Q: Which surface of the target does this nanobody cover? The target is a pyrin domain-containing protein from Ranoidea.

Target sequence: MALSCKELIYSILKELRELNFREFKVYLNDEGILTPYKHIPVADLERADRIDVPDLLIRHYTQQGALEVTLKLLEAIRETNLAEKLRSKLTSLGVQEQSAMEVR

Starting nanobody: QVQLQESGGGLVQAGGSLRLSCAASGSSFSTTVLGWYRQAPGKQRELVAVISNKMSAYADSVKGRFTISRDNAKNTVYLQMDSLRPEDTAVYYCNARYVAGPIQDYWGQGTQVTVSS

Folding the sequences together gives this model.
Amino acid sequence: MALSCKELIYSILKELRELNFREFKVYLNDEGILTPYKHIPVADLERADRIDVPDLLIRHYTQQGALEVTLKLLEAIRETNLAEKLRSKLTSLGVQEQSAMEVR
Amino acid sequence: QVQLQESGGGLVQAGGSLRLSCAASGSSFSTTVLGWYRQAPGKQRELVAVISNKMSAYADSVKGRFTISRDNAKNTVYLQMDSLRPEDTAVYYCNARYVAGPIQDYWGQGTQVTVSS
């Protein structure tokens, strides 16, 4: 049973303290951090909570982009433990996909 | 490479106001996330406010009293501090975080704010 991309990102964002979550949203609005990805406008972010932001990320960046942006922003707000937690979950999914291909 | 210089600190009575400034040399602010942090004696440095080009966030302890703003033409970030309290006494640090590509993090030397009761 695998978590969806949305569920993975939510599981990380719910662990942020409120100020760090607000900071995460500020970085999503920054025009420089996200190259080649376009920033998310203030209108989309100002009322978005931890349930909404994964959907915004996927809508704006697709699943792969959403994960890449999330990892970069966790590092930018100095949440290195959460960045590593997300990386570990992604590695487990990659191993599971390889194992499924090899079963035949 | 990037040098940050804070100014505007000082001694002020409770209820008063100060405006801190932080000017950059060596690079443009136009693509950075800017912040103000503070450190009171015996405490860890804490985030006070952070700003992108169009969006800002504040610590709950200062929300409604402090306003962060930026002037990219002057490579300057400001912290307007109103309704100051003795608990706001700290050294205030400017931070510029360049995040396009590898994360690069620059700090000013700090400016003292002292709020007397």

A: It covers a mostly helical face. The target's R22, E23, V26 and N29 lie against CDR2 and the nearby framework, Y27 and D30 meet CDR1, and I33 and the stretch from K72 to R78 meet CDR3. Numbering runs sequentially along each chain, without an antibody scheme. Every structure and every effect on binding described here is computed, not measured.

Q: What does A100->P do in the binder's CDR3?

A: The predicted effect is positive, and this mutant becomes the working design. A100 only grazes the target's G32 and K72, and proline has no lasting contact. The binder even loses the contacts of R97 with target Y27 and I103 with target E75, plus the backbone hydrogen bond from G101 to target K72. Contacts therefore don't explain the gain, though proline may restrict the loop to a useful shape.

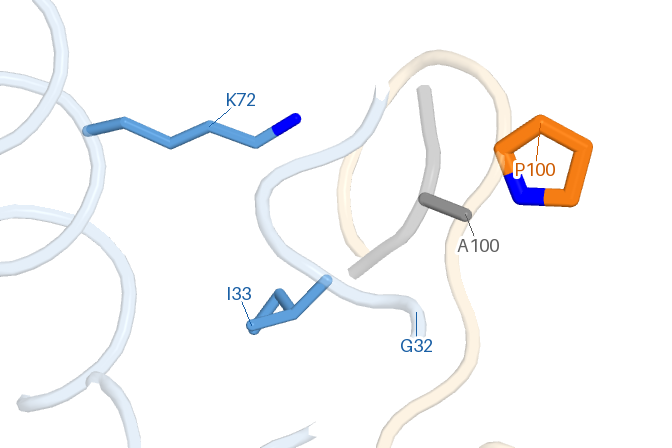
A100->P near target G32, I33 and K72, with the old side chain gray, the new one orange and target residues blue. In every panel, a dashed line is a polar contact in that particular model; the description keeps to bonds found in a majority of the models.

Q: How does A57->F in CDR2 fare?

A: It scores far below the working design. A57 rests against the target's R22, and with phenylalanine the nanobody cannot be placed reliably. A large ring probably doesn't fit where a methyl group sits.

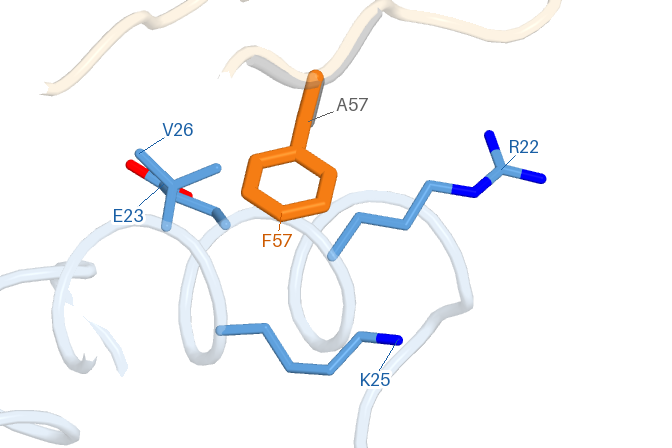
A57->F laid onto the earlier design's pose, with target R22, E23, K25 and V26.

Q: And S52->Y, in the same loop?

A: Predicted affinity falls sharply. S52 hydrogen-bonds to the target's N29 and lies against D30, whereas the mutant yields no trustworthy binding arrangement. The likely reading is that a short polar side chain fits here, while tyrosine adds too much bulk and carries its hydroxyl too far out.

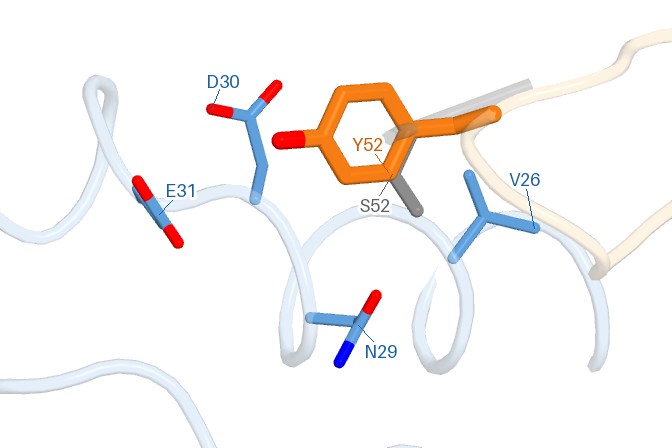
S52->Y with target V26, N29, D30 and E31.

Q: What about V99->I in CDR3?

A: That substitution is predicted to be damaging, so valine stays. Both side chains lean on the target's I33, so the contacts offer no clear cause. The extra carbon may be awkward to accommodate beside this target loop.

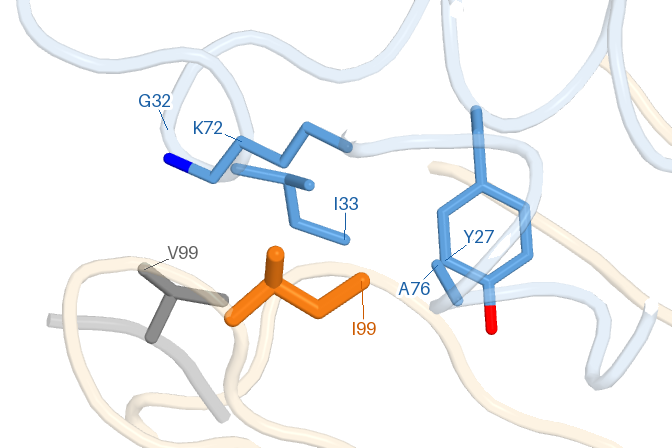
V99->I with target Y27, G32, I33, K72 and A76.

Q: Further along CDR3, what comes of I103->H?

A: The predicted effect is strongly negative. I103 nestles against the target's I33 and A76, but histidine keeps no stable contact. Those nonpolar partners presumably suit an aliphatic side chain better than a flat, polar ring.

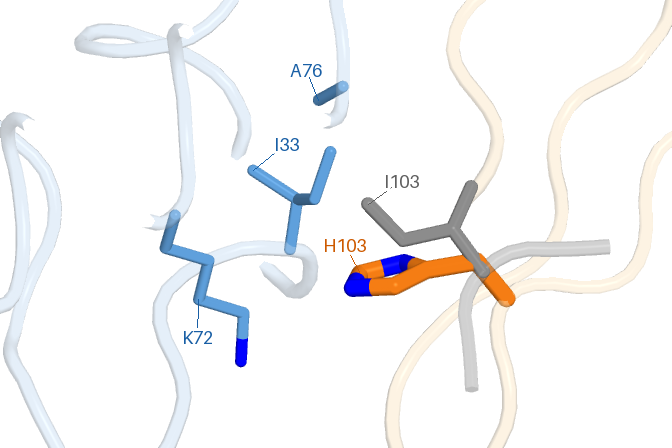
I103->H with target I33, K72 and A76.

Q: How does V50->F in CDR2 compare?

A: This mutant scores far below the working design. V50 touches the target's E23 and V26; phenylalanine keeps E23 but trades V26 for Y27. Reaching another residue need not improve the fit, and the compact valine seems better matched to this helix.

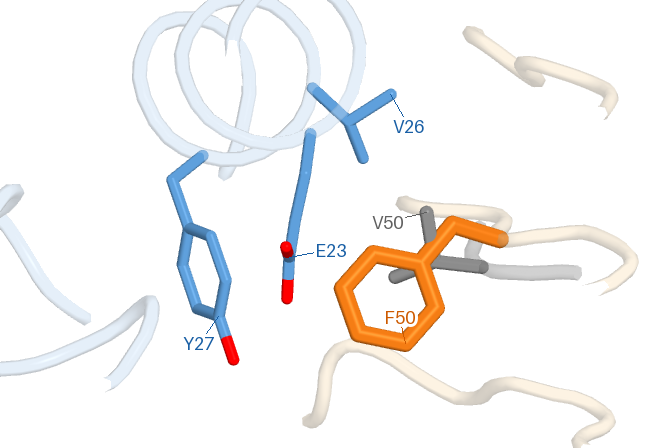
V50->F with target E23, V26 and Y27.

Q: What happens with the charge reversal K54->E in CDR2?

A: Predicted affinity rises, and E54 joins P100 in the working design. Lysine merely brushes the target's N29 and V42, while glutamate hydrogen-bonds to N29 and settles against V42. Its shorter side chain can accept a bond from the asparagine amide, which may seat this edge better. In CDR3, R97 regains target Y27, G101 recovers its backbone bond to target K72, and I103 also meets K72, so the benefit may be spread across the interface.

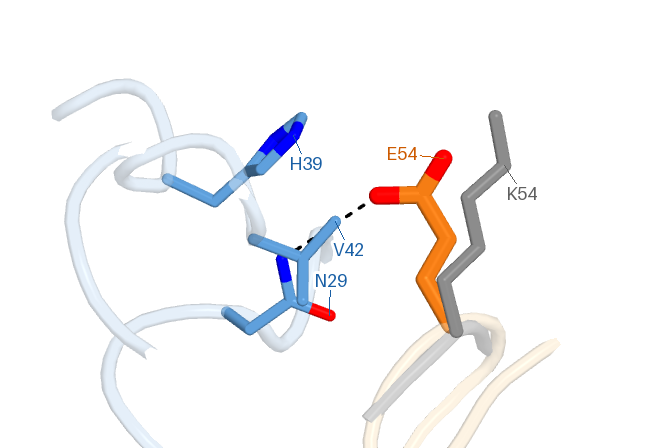
K54->E with target N29, H39 and V42.

Q: Back in CDR3, what does P100->L do?

A: It is predicted to be severely damaging, and proline is kept. Neither residue holds a contact with the target, but the neighboring G101 loses its bond to target K72. Since proline outscores both alanine and leucine, this position probably acts through loop shape.

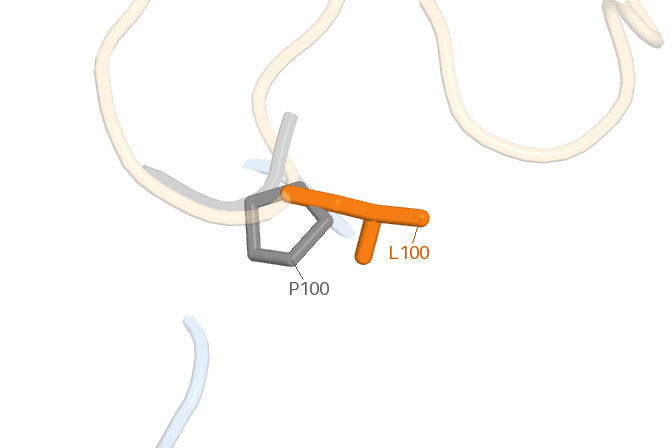
P100->L, with no target residue near enough to be drawn.

Q: What does V99->I do now that E54 is present?

A: Predicted affinity falls again. Here valine touches both G32 and I33 of the target, and isoleucine retains only I33. The same outcome in both backgrounds suggests that added bulk fits this spot poorly.

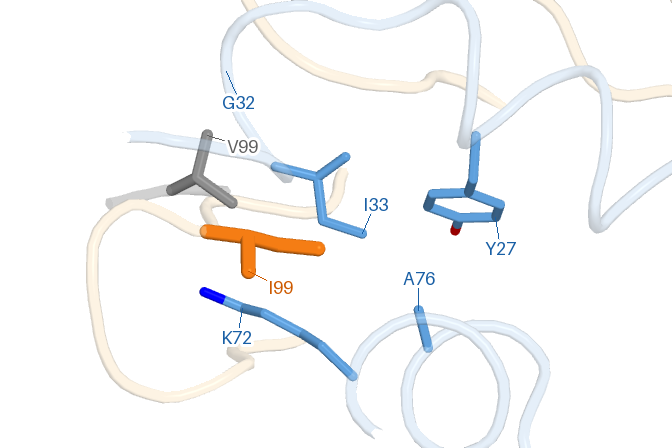
V99->I in the E54 background, with target Y27, G32, I33, K72 and A76.

Q: And S56->F in CDR2?

A: The predicted effect is negative. Serine and phenylalanine alike only skim the target's V26, so the ring gains no real packing. The bond from binder G101 to target K72 also disappears, although the local contacts don't show why.

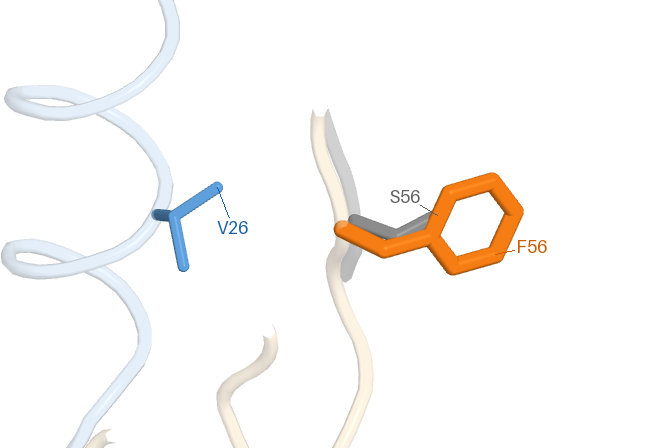
S56->F with target V26.

Q: Next door, how does M55->R fare?

A: Predicted affinity falls steeply. M55 lies across the target's K25, V26, N29, V42 and L45. Arginine gives up V42 and L45 and brings a positive charge close to K25, while the binder's G101 and I103 both lose target K72. A flexible, uncharged side chain seems to suit this partly hydrophobic patch, where arginine probably suffers from both repulsion and lost packing.

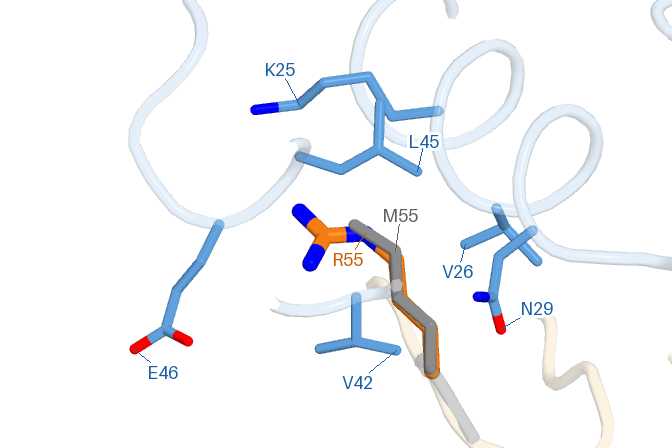
M55->R with target K25, V26, N29, V42 and L45.

Q: In CDR1, what is the effect of V33->Y?

A: The mutant scores far below the working design. V33 sits against the target's Y27 and D30; tyrosine keeps Y27 but exchanges D30 for V26. The binder also loses the G101 bond to target K72 and the I103 contact with target E75, which suggests that the larger residue disturbs how CDR3 sits.

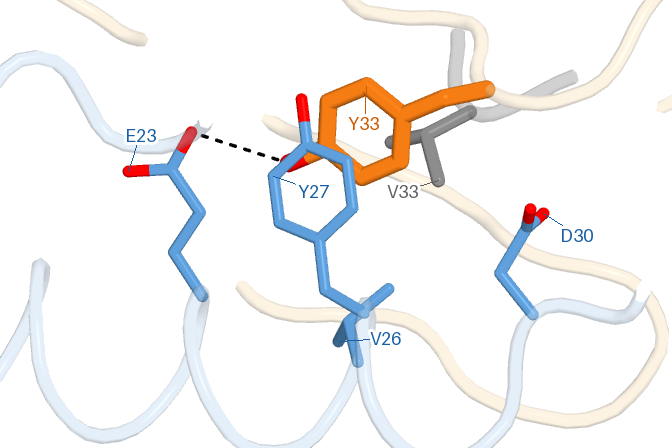
V33->Y with target E23, V26, Y27 and D30.

Q: What about V99->S in CDR3?

A: It is predicted to be tolerated, scoring about level with the working design, which keeps valine. Serine still touches the target's I33 and forms hydrogen bonds to the backbone of G32 and I33. Meanwhile binder R97 loses its packing with target Y27, and I103 loses target E75. Gains and losses may cancel, and the position appears to accept a smaller polar residue more readily than a larger nonpolar one.

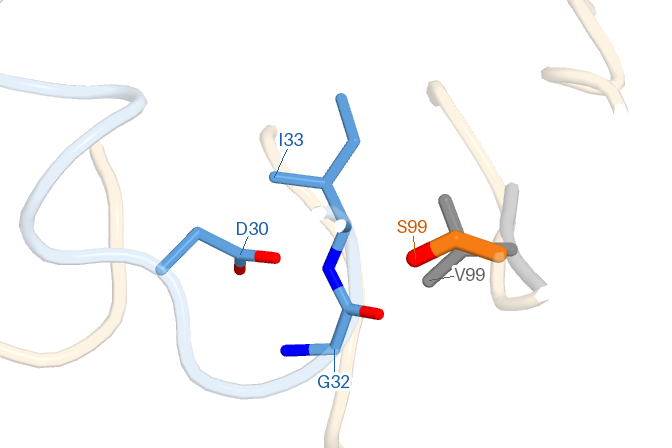
V99->S with target D30, G32 and I33.

Q: At the base of CDR3, what does N95->Y do?

A: Its predicted effect is strongly negative. Asparagine has only a glancing contact with the target's R78, and tyrosine an equally faint one with Y27. Hydrogen bonds vanish between the binder's framework Y37 and target R78, and between binder G101 and target K72. The ring may displace its neighbors while contributing little itself.

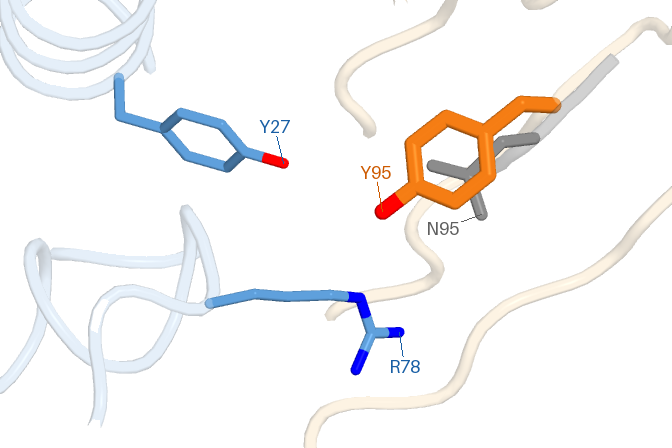
N95->Y with target Y27 and R78.

Q: How does V33->E in CDR1 turn out?

A: It is predicted to be highly damaging. Glutamate touches and hydrogen-bonds to the target's Y27, but places its negative charge near D30. In the binder, S52 gains target V26 and E54 gains a backbone bond to target N29, while V50, G101 and I103 lose target E23, K72 and E75, respectively. Repulsion plausibly outweighs the new bonds. Taken with the tyrosine mutant, this points to a small, uncharged residue at position 33.

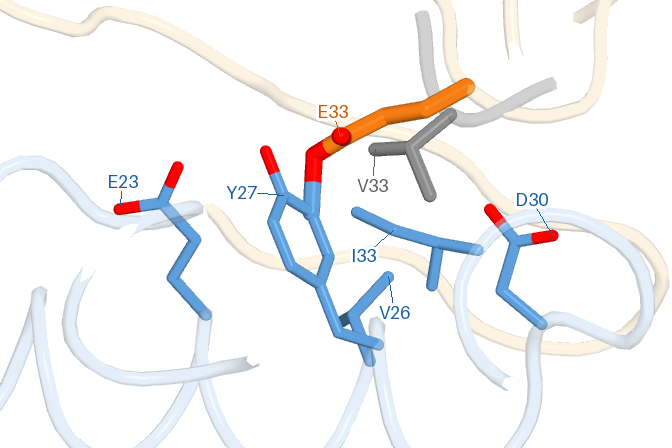
V33->E with target E23, V26, Y27, D30 and I33.

Q: And R97->Y in CDR3?

A: It scores below the working design. R97 lies against the target's Y27 and A76 and hydrogen-bonds to Y27 and the A76 backbone, despite the nearby positive charge of target R78. Tyrosine removes that charge conflict and touches Y27, I33 and A76, but makes neither bond. Binder G101 also loses target K72, and I103 loses target E75 and A76. Arginine's hydrogen bonds appear to be worth more than relief from the repulsion.

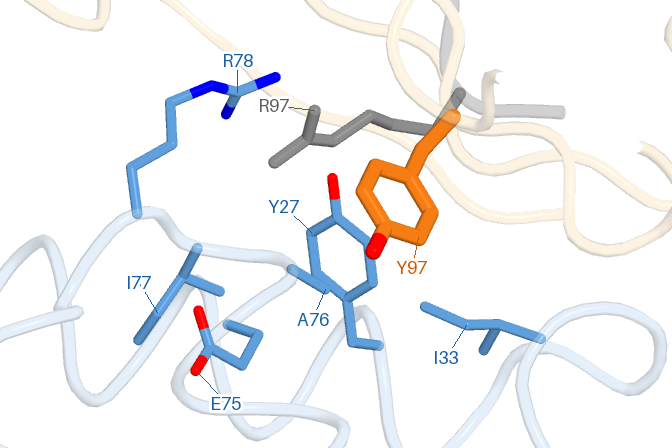
R97->Y with target Y27, I33, E75, A76 and R78.

Q: Which design comes out best overall?

A: The one carrying A100->P and K54->E. It scores far above the starting nanobody, and its interface is predicted with confidence.

Final sequence: QVQLQESGGGLVQAGGSLRLSCAASGSSFSTTVLGWYRQAPGKQRELVAVISNEMSAYADSVKGRFTISRDNAKNTVYLQMDSLRPEDTAVYYCNARYVPGPIQDYWGQGTQVTVSS

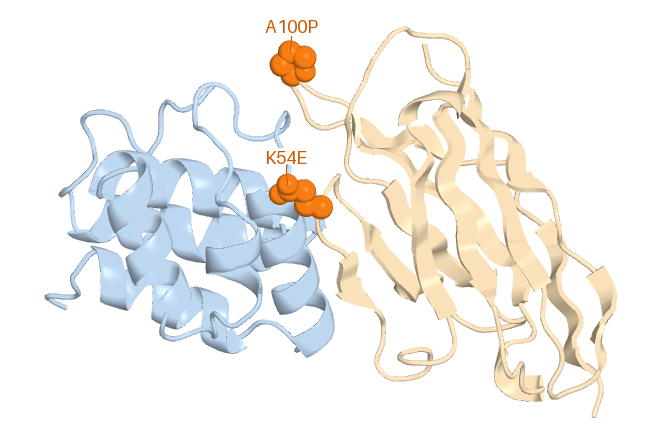
The whole final complex, with the target pale blue, the binder pale orange and the substituted side chains P100 and E54 as orange spheres.

Q: What does this target want from a binder?

A: The predictions favor compact binder residues against the target stretch from R22 to D30: valine at 33 and 50, alanine at 57, and a hydrogen-bonding serine at 52. Beside them, they favor glutamate at 54 to bond with target N29, and a flexible, nonpolar methionine at 55 to reach target V42 and L45.

In CDR3 they favor arginine at 97 for its hydrogen bonds, valine or serine at 99, proline at 100, probably for loop shape, and an aliphatic residue at 103 against target I33 and A76. The modelled interface also has salt bridges from binder D60 to target R22 and from binder D105 to target R78, though no substitution tests them.

They disfavor aromatic rings at binder positions 33, 50, 52, 56, 57, 95, 97 and 103, isoleucine at 99, leucine at 100, a positive charge at 55 beside target K25, and a negative one at 33 beside target D30.